A minibinder against a Timema ARM-repeat protein

An isoleucine on a target helix, ringed by binder leucines and a phenylalanine, marked the site. The target was the ARMC5-like ARM-repeats domain-containing protein from Timema, and the binder was a 66-residue minibinder with three helices. All structures and binding changes here were computed, and none was measured.

Target sequence: MSNSGDVSDEVATVLRTLKSTSSSKLYKVLVKLRSLLGGSRDGLCVVESLLQDSESLKEVLKCLEQTNEKLIDVALSLLGQCCYMKEDIRLKVCEYGVIPPLVVILRNMTRDCVLCRASRLVGNLAQTPSVAQQLHSAEIVAPLVTILGTKNTSNSTILMTIRALSWYISAQGYDMFQRITSMPSSGS

Starting binder: RKLSRETLKFLAVFFFPNPGPEEASDIDEYMEEHGLDENGQEVMRTLADLVDENKEEIEEIEKEKK

Here is the predicted structure of the unmutated complex.
Amino acid sequence: MSNSGDVSDEVATVLRTLKSTSSSKLYKVLVKLRSLLGGSRDGLCVVESLLQDSESLKEVLKCLEQTNEKLIDVALSLLGQCCYMKEDIRLKVCEYGVIPPLVVILRNMTRDCVLCRASRLVGNLAQTPSVAQQLHSAEIVAPLVTILGTKNTSNSTILMTIRALSWYISAQGYDMFQRITSMPSSGS
Amino acid sequence: RKLSRETLKFLAVFFFPNPGPEEASDIDEYMEEHGLDENGQEVMRTLADLVDENKEEIEEIEKEKK
Repeated sequence: MSNSGDVSDEVATVLRTLKSTSSSKLYKVLVKLRSLLGGSRDGLCVVESLLQDSESLKEVLKCLEQTNEKLIDVALSLLGQCCYMKEDIRLKVCEYGVIPPLVVILRNMTRDCVLCRASRLVGNLAQTPSVAQQLHSAEIVAPLVTILGTKNTSNSTILMTIRALSWYISAQGYDMFQRITSMPSSGS
Repeated sequence: RKLSRETLKFLAVFFFPNPGPEEASDIDEYMEEHGLDENGQEVMRTLADLVDENKEEIEEIEKEKK
């Protein structure tokens, strides 16, 4: 661990601010936290700090239920990256109720960058089979397929949505996807 | 739908050498117990159609890696 002490102090300060700040300042606090997560230092310090601090993690999740699109966007970015990096945080965010607001976002929001980040978060969550089953129970497939069928969806959002569907079906445990796509059903 | 090159690269990596995570015993047990429901079938058809529509480009990307 190179400069872990400096990063740990910055993370602790940001998390303390996150828990004490008014809603008007939440966006800037989350942007700072997202920056620390993606810095050249060990972003695992941010993930580990959130795992140790359930109140901070719950504050991030509450942002998904707000009406401020910028706040939703940065919260999705932060959660997506955390869930990419570590399975334990996927389990925690599901325990704390990430899936219902995520479904609402996918069904109701139209901003392409928000849909892209929401789809990325679904794909990262779906890498854990028990979480993929919760996504299945929440009927995650329909809004994702709708996004694929929407005419003006960006290439990035298409990629993240296809990735989400791919991990969803892979977590269902099917080598059937491999058999269907690799078998020359029409080729000879 | 025409897919971007980055999307095609993802499908090539996901499709050819990687059948999914190494939780095969849990995944196989789930599949035996439940089978694919209508949602799983829709996902499989959707992804298979996309792969078929872009198969030549995906195969070309795989050749470039060899």

That isoleucine was target Ile162, met by binder Leu3, Phe10, Leu11 and Leu50. The binder's first helix ran from target Leu159 to Phe177, while its third covered Val141, Leu165 and Ile169. Throughout, residues numbered above 100 belong to the target and the rest to the binder.

In round 1, glycine in place of Phe16 was predicted to render the binder far more potent at binding the target. Neither residue at this first-helix position touched the target consistently, so contacts did not explain the gain. The variant became the current lead.

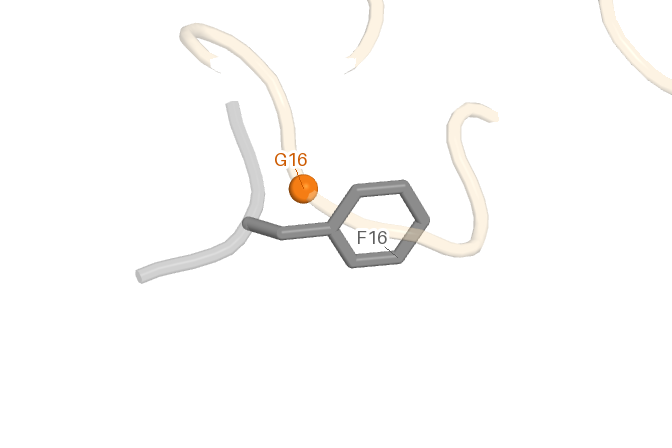
Glycine in place of Phe16, with no target residue near enough to draw; close-ups show old side chains in gray, new ones in orange and target residues in blue. Here and below, any dashes link polar atoms that lie close in one sampled model; the description keeps to bonds found in a majority of the models.

Round 2 put tryptophan in place of Leu3, isoleucine in place of Thr7 and lysine in place of Tyr30. According to the prediction, they made the binder far worse at holding the target. The original residues had rested against target Ile162, Leu159 and Met176, respectively. The variant could not be placed reliably, and no single mutation could be blamed.

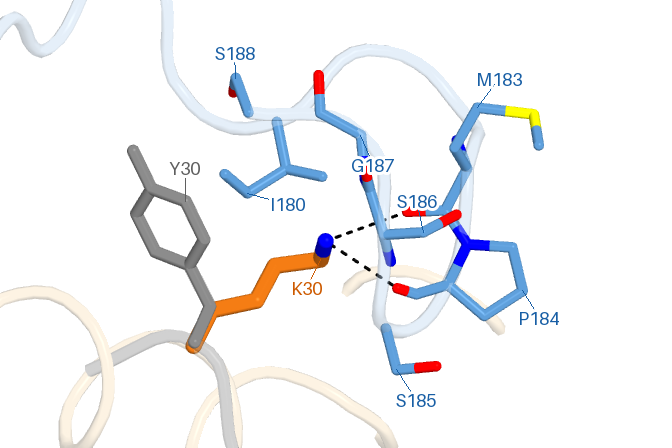
Lysine in place of Tyr30, with target Ile180 and Met183 through Ser188.

In round 3, leucine in place of Glu42 sharply reduced predicted binding. This third-helix glutamate had only grazed target Val141 and Val145. Leucine might seem a natural partner for valines, but the variant had no dependable pose, and those light contacts did not explain the loss.

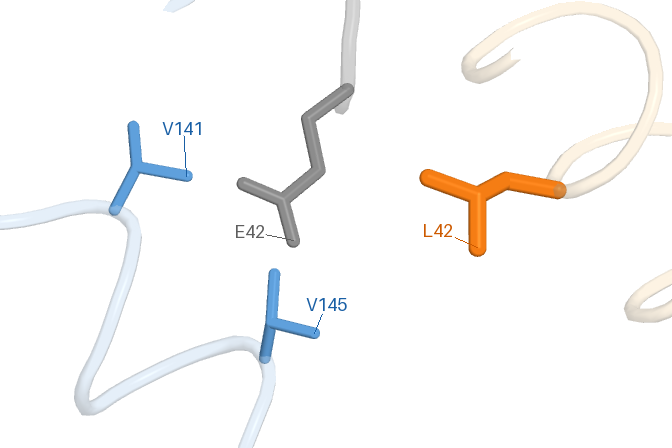
Leucine in place of Glu42, laid onto the earlier pose beside target Val141 and Val145.

Round 4 indicated that valine in place of Leu3, if tested, should come out about level with the current lead. This loop position traded target Ile162 for Ile158, while Thr7 picked up Ile162, Phe15 reached Ile180 and Glu22 met Arg179. The new packing may have compensated for the shorter side chain. Leucine was kept.

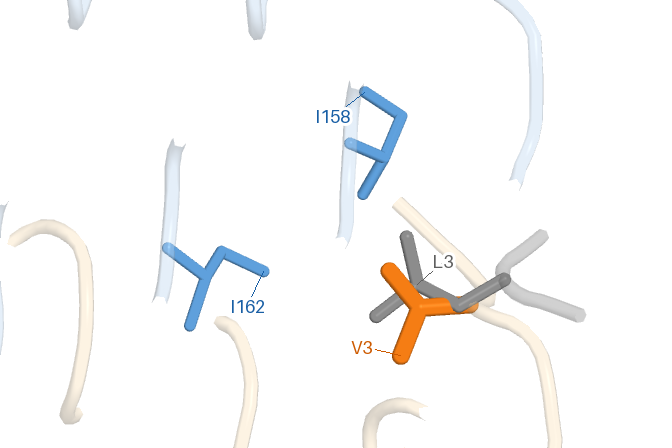
Valine in place of Leu3, with target Ile158 and Ile162.

In round 5, modelled binding with phenylalanine in place of Glu42 worsened greatly. The light touch on target Val141 and Val145 gave way to an uncertain pose. Since leucine had also fared badly, the position seemed to need charge or polarity more than added hydrophobic surface.

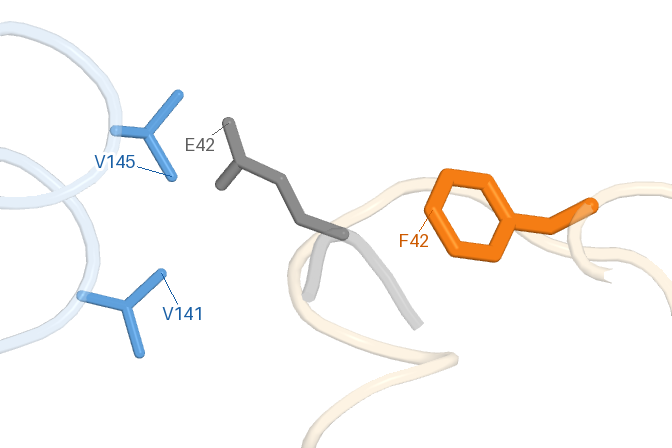
Phenylalanine in place of Glu42, laid onto the earlier pose beside target Val141 and Val145.

In round 6, methionine in place of Arg1, tyrosine in place of Glu6 and methionine in place of Phe14 were predicted to render the binder far less potent. Arg1 had hydrogen-bonded to the target backbone at Leu148 and Thr150, Glu6 had leaned on Leu159, and the Phe14 ring had covered Ser166, Trp167, Ser170 and Phe177. No trustworthy pose remained. Losing the arginine's bonds or the flat ring could have mattered, but the effects were not separated.

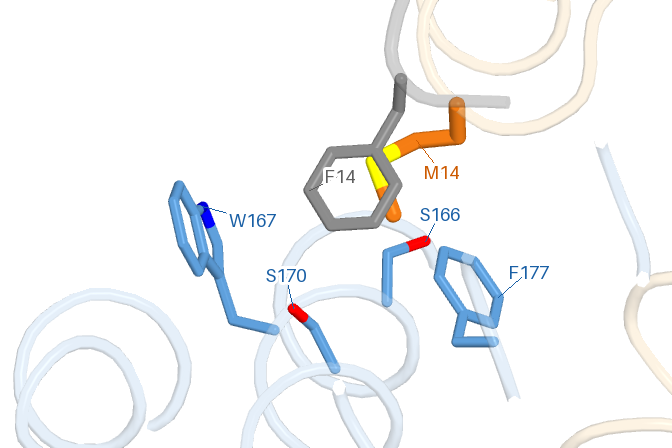
Methionine in place of Phe14, laid onto the earlier pose with target Ser166, Trp167, Ser170 and Phe177.

In round 7, valine in place of Phe15 reduced computed binding. The first-helix ring had lain against target Phe177 and Thr181, whereas valine only brushed Gln178, and Leu3 came off Ile162. Valine was probably too short to span the same gap.

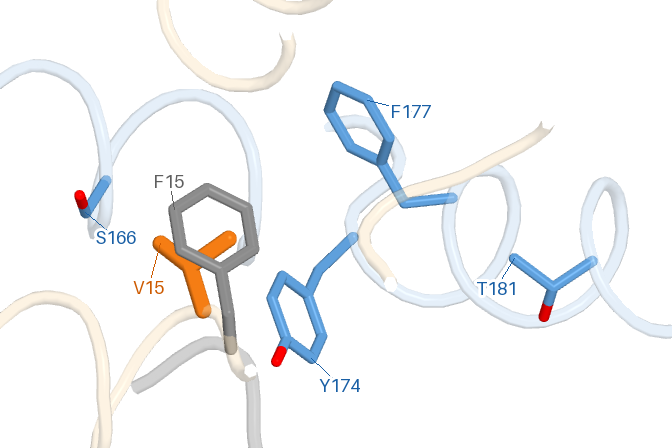
Valine in place of Phe15, with target Ser166, Tyr174, Phe177 and Thr181.

Round 8 suggested that lysine in place of Glu23, if tested, should finish roughly even with the current lead. The pose shifted, but neither loop residue held a lasting target contact, which may be why reversing the charge mattered little. The mutation was not kept.

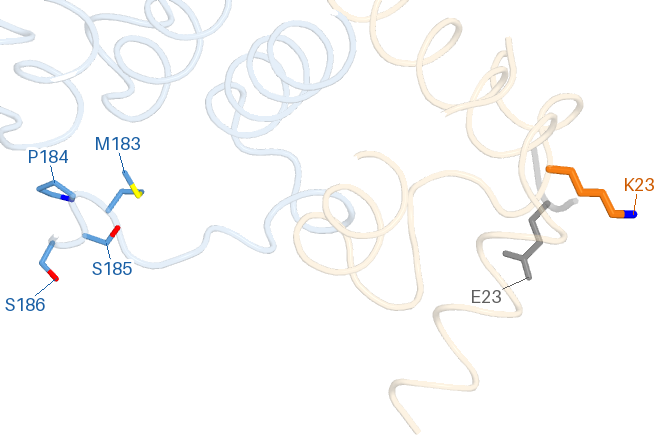
Lysine in place of Glu23, with target Met183 through Ser186.

In round 9, predicted binding with glutamine in place of Asn39 improved. On the third helix, asparagine had simply rested on target Val141. Glutamine kept that contact, packed against His136 and hydrogen-bonded to both its backbone and its side chain, while Glu42 settled onto Val141. The extra methylene apparently brought the amide within reach of the histidine. This became the current lead.

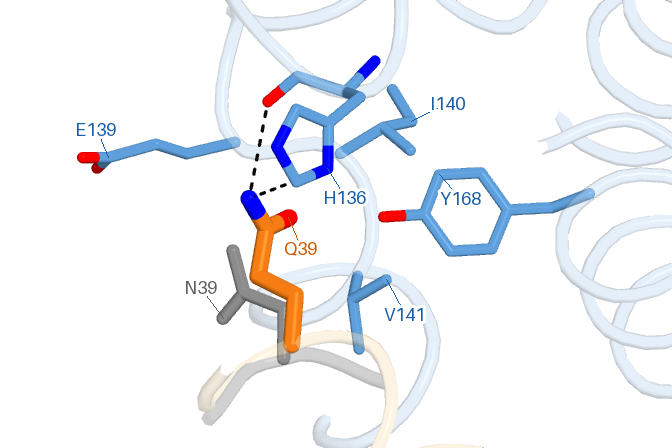
Glutamine in place of Asn39, with target His136, Glu139, Ile140, Val141 and Tyr168.

Round 10 put proline in place of Glu6, tyrosine in place of Phe10 and alanine in place of Gly20. According to the prediction, they made the binder worse at holding the target. Tyrosine kept the ring's contacts with target Leu159, Ile162, Arg163 and Ser166, proline only skimmed Leu159, and loop position 20 stayed off the interface. As the pose shifted, Phe14 gained Phe177 and Leu47 gained Ile162, but Leu3 lost Ile162 and Tyr30 lost Arg179. Proline may have disturbed the first helix, though its effect was not isolated.

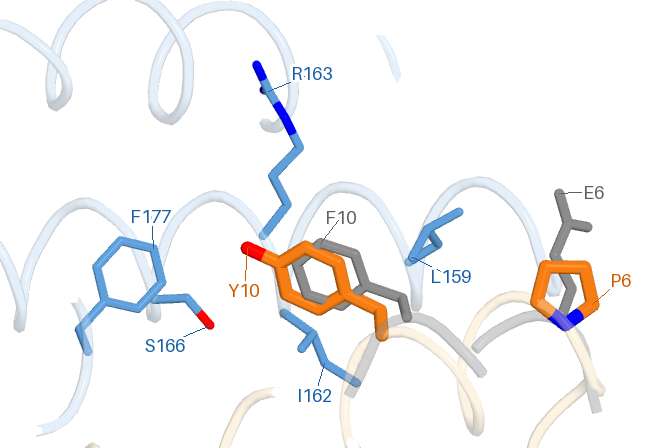
Tyrosine in place of Phe10 and proline in place of Glu6, with the old binder laid onto the new pose near target Leu159, Ile162, Arg163 and Ser166.

In round 11, glutamate in place of Leu11 severely reduced predicted binding. This first-helix leucine had pressed against target Ile162, and the variant found no settled pose. Burying a carboxylate against a hydrocarbon side chain is costly, which likely explained the loss.

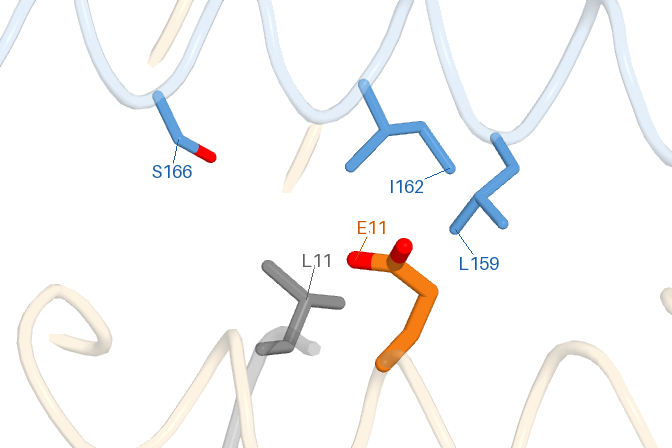
Glutamate in place of Leu11, with target Leu159, Ile162 and Ser166.

Round 12 put leucine in place of Arg1, tyrosine in place of Thr7 and tryptophan in place of Pro21. If tested, the variant would be expected to fall far behind the current lead. Its placement was uncertain. Leucine could not supply the arginine side chain's hydrogen bonds, and tyrosine may have crowded target Leu159, where threonine had fitted. Pro21 had made no stable contact. Each mutation's share remained unknown.

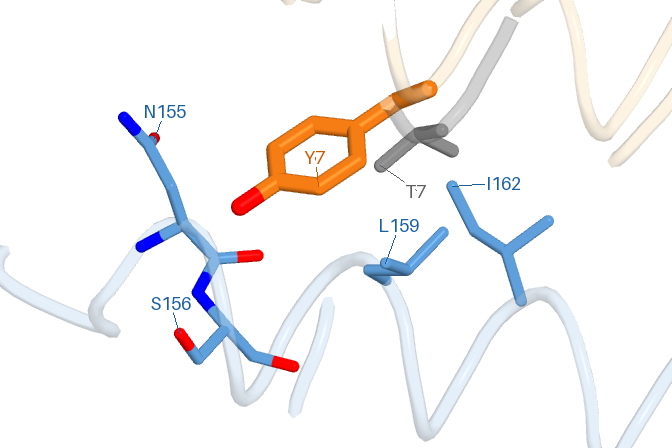
Tyrosine in place of Thr7, with target Asn155, Ser156, Leu159 and Ile162.

In round 13, computed binding with aspartate in place of Thr7 worsened greatly. Threonine's contact with target Leu159 gave way to an unreliable pose, plausibly because a charge suited that nonpolar neighbor poorly. Isoleucine and tyrosine here had also accompanied large losses, hinting that size mattered too, although neither was tried alone.

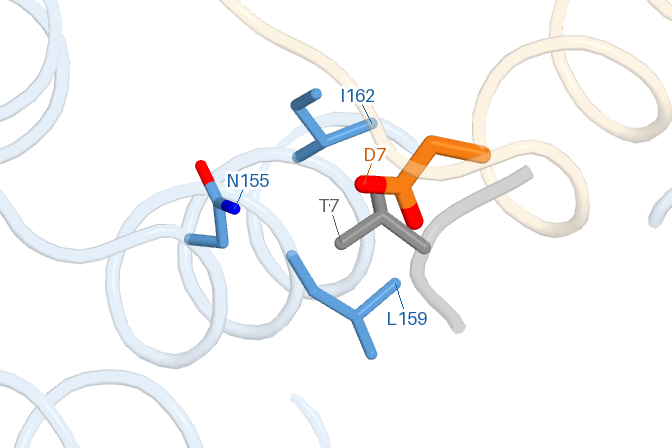
Aspartate in place of Thr7, with target Asn155, Leu159 and Ile162.

In round 14, threonine in place of Phe15 reduced modelled binding. In the current lead, Phe15 touched target Ser166 and Phe177, and its backbone hydrogen-bonded to Thr181. Threonine held none of these contacts. Although Phe14 gained Phe177, Leu3 left Ile162 and Thr7 left Leu159. As with valine, a short, branched side chain seemed unable to replace the ring.

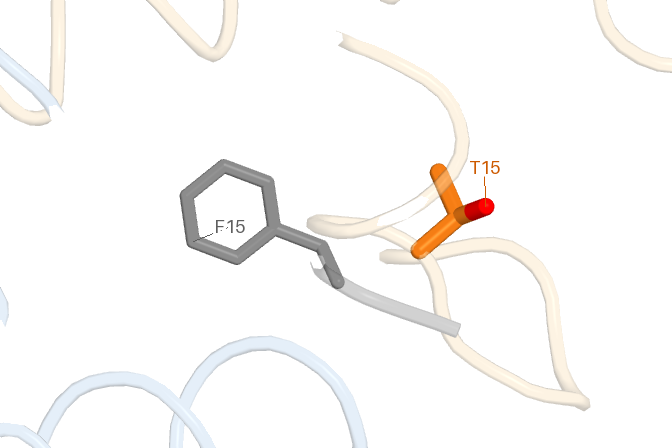
Threonine in place of Phe15, with the old binder laid onto the new pose and no target residue near enough to draw.

In round 15, methionine in place of Gln39 was predicted to render the binder less potent. Methionine still lay against target His136 and Val141, but the hydrogen bonds disappeared and Glu42 slipped off Val141. Together with the asparagine result, this suggested that the position needed both length and a polar tip.

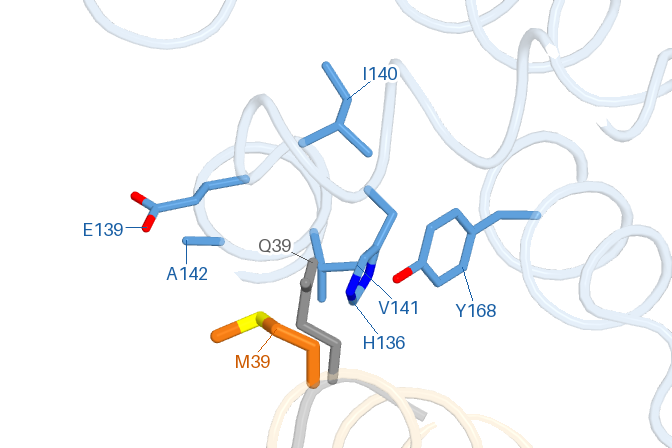
Methionine in place of Gln39, with target His136, Glu139 through Ala142, and Tyr168.

Round 16 put threonine in place of Ser4, glycine in place of Ala24 and methionine in place of Lys65. According to the prediction, they made the binder better at holding the target. Loop residue Thr4 met target Asn155 as serine had, and the other two positions stayed off the interface. Phe15 gained Ile169, while Tyr30 lost Arg179. The contacts did not single out a cause, and all three mutations entered the current lead.

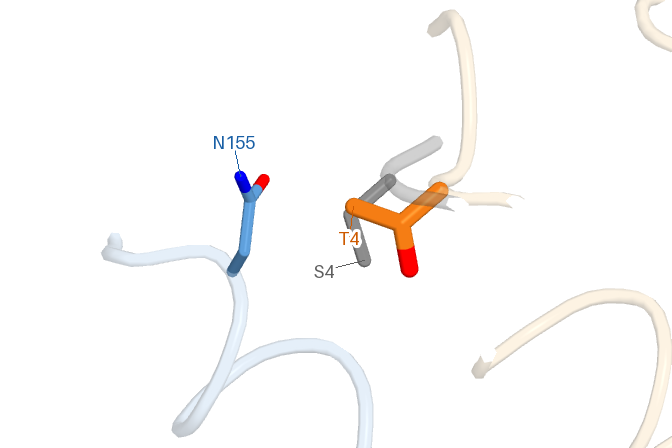
Threonine in place of Ser4, with target Asn155.

In round 17, predicted binding with lysine in place of Val13 held about steady. The pose moved, but this first-helix position had no persistent target contact before or after, which probably let it tolerate a charge. Valine was kept.

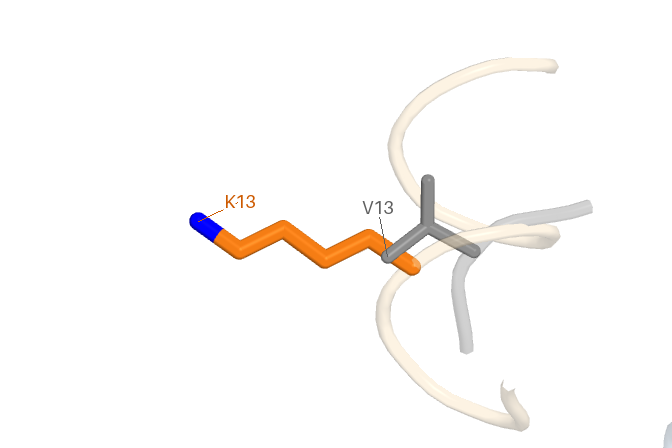
Lysine in place of Val13, with no target residue near enough to draw.

The best design overall came from round 16 and was predicted to bind far better than the start. It carried Thr4, Gly16, Gly24, Gln39 and Met65.

Final binder: RKLTRETLKFLAVFFGPNPGPEEGSDIDEYMEEHGLDEQGQEVMRTLADLVDENKEEIEEIEKEMK

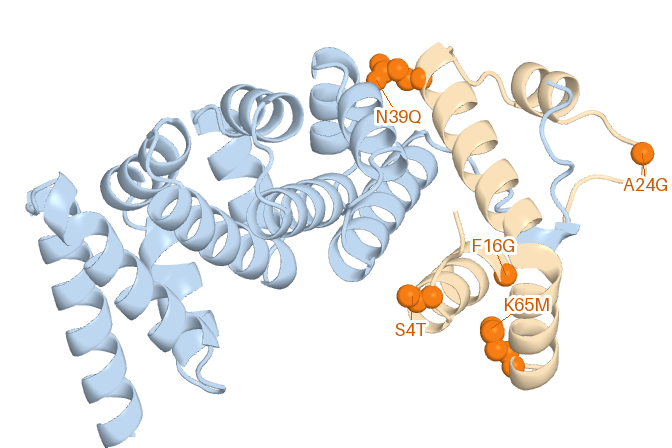
The whole final complex, with the target pale blue, the binder pale orange and side chains that differ from the start as orange spheres.

The predictions favored a binder that covered the target's nonpolar ridge at Leu159 and Ile162 with uncharged side chains: leucine or valine at position 3, a small threonine at 7, a ring at 10 and leucine at 11. Phe14 and Phe15 extended that cover toward target Ser166, with Phe15, Val43 and Met44 meeting Ile169. At the edges, the favored design reached target His136 with Asp37 and the long amide of Gln39, kept Glu42 beside the target valines, and bonded Arg1 to the target backbone, though Arg1, Phe10 and Phe14 were never changed alone. Glycine was strongly preferred to phenylalanine at 16, for reasons the contacts did not reveal. The predictions argued against acids at 7 or 11, short branched residues at 15, loss of the polar tip at 39 and large hydrophobic side chains at 42.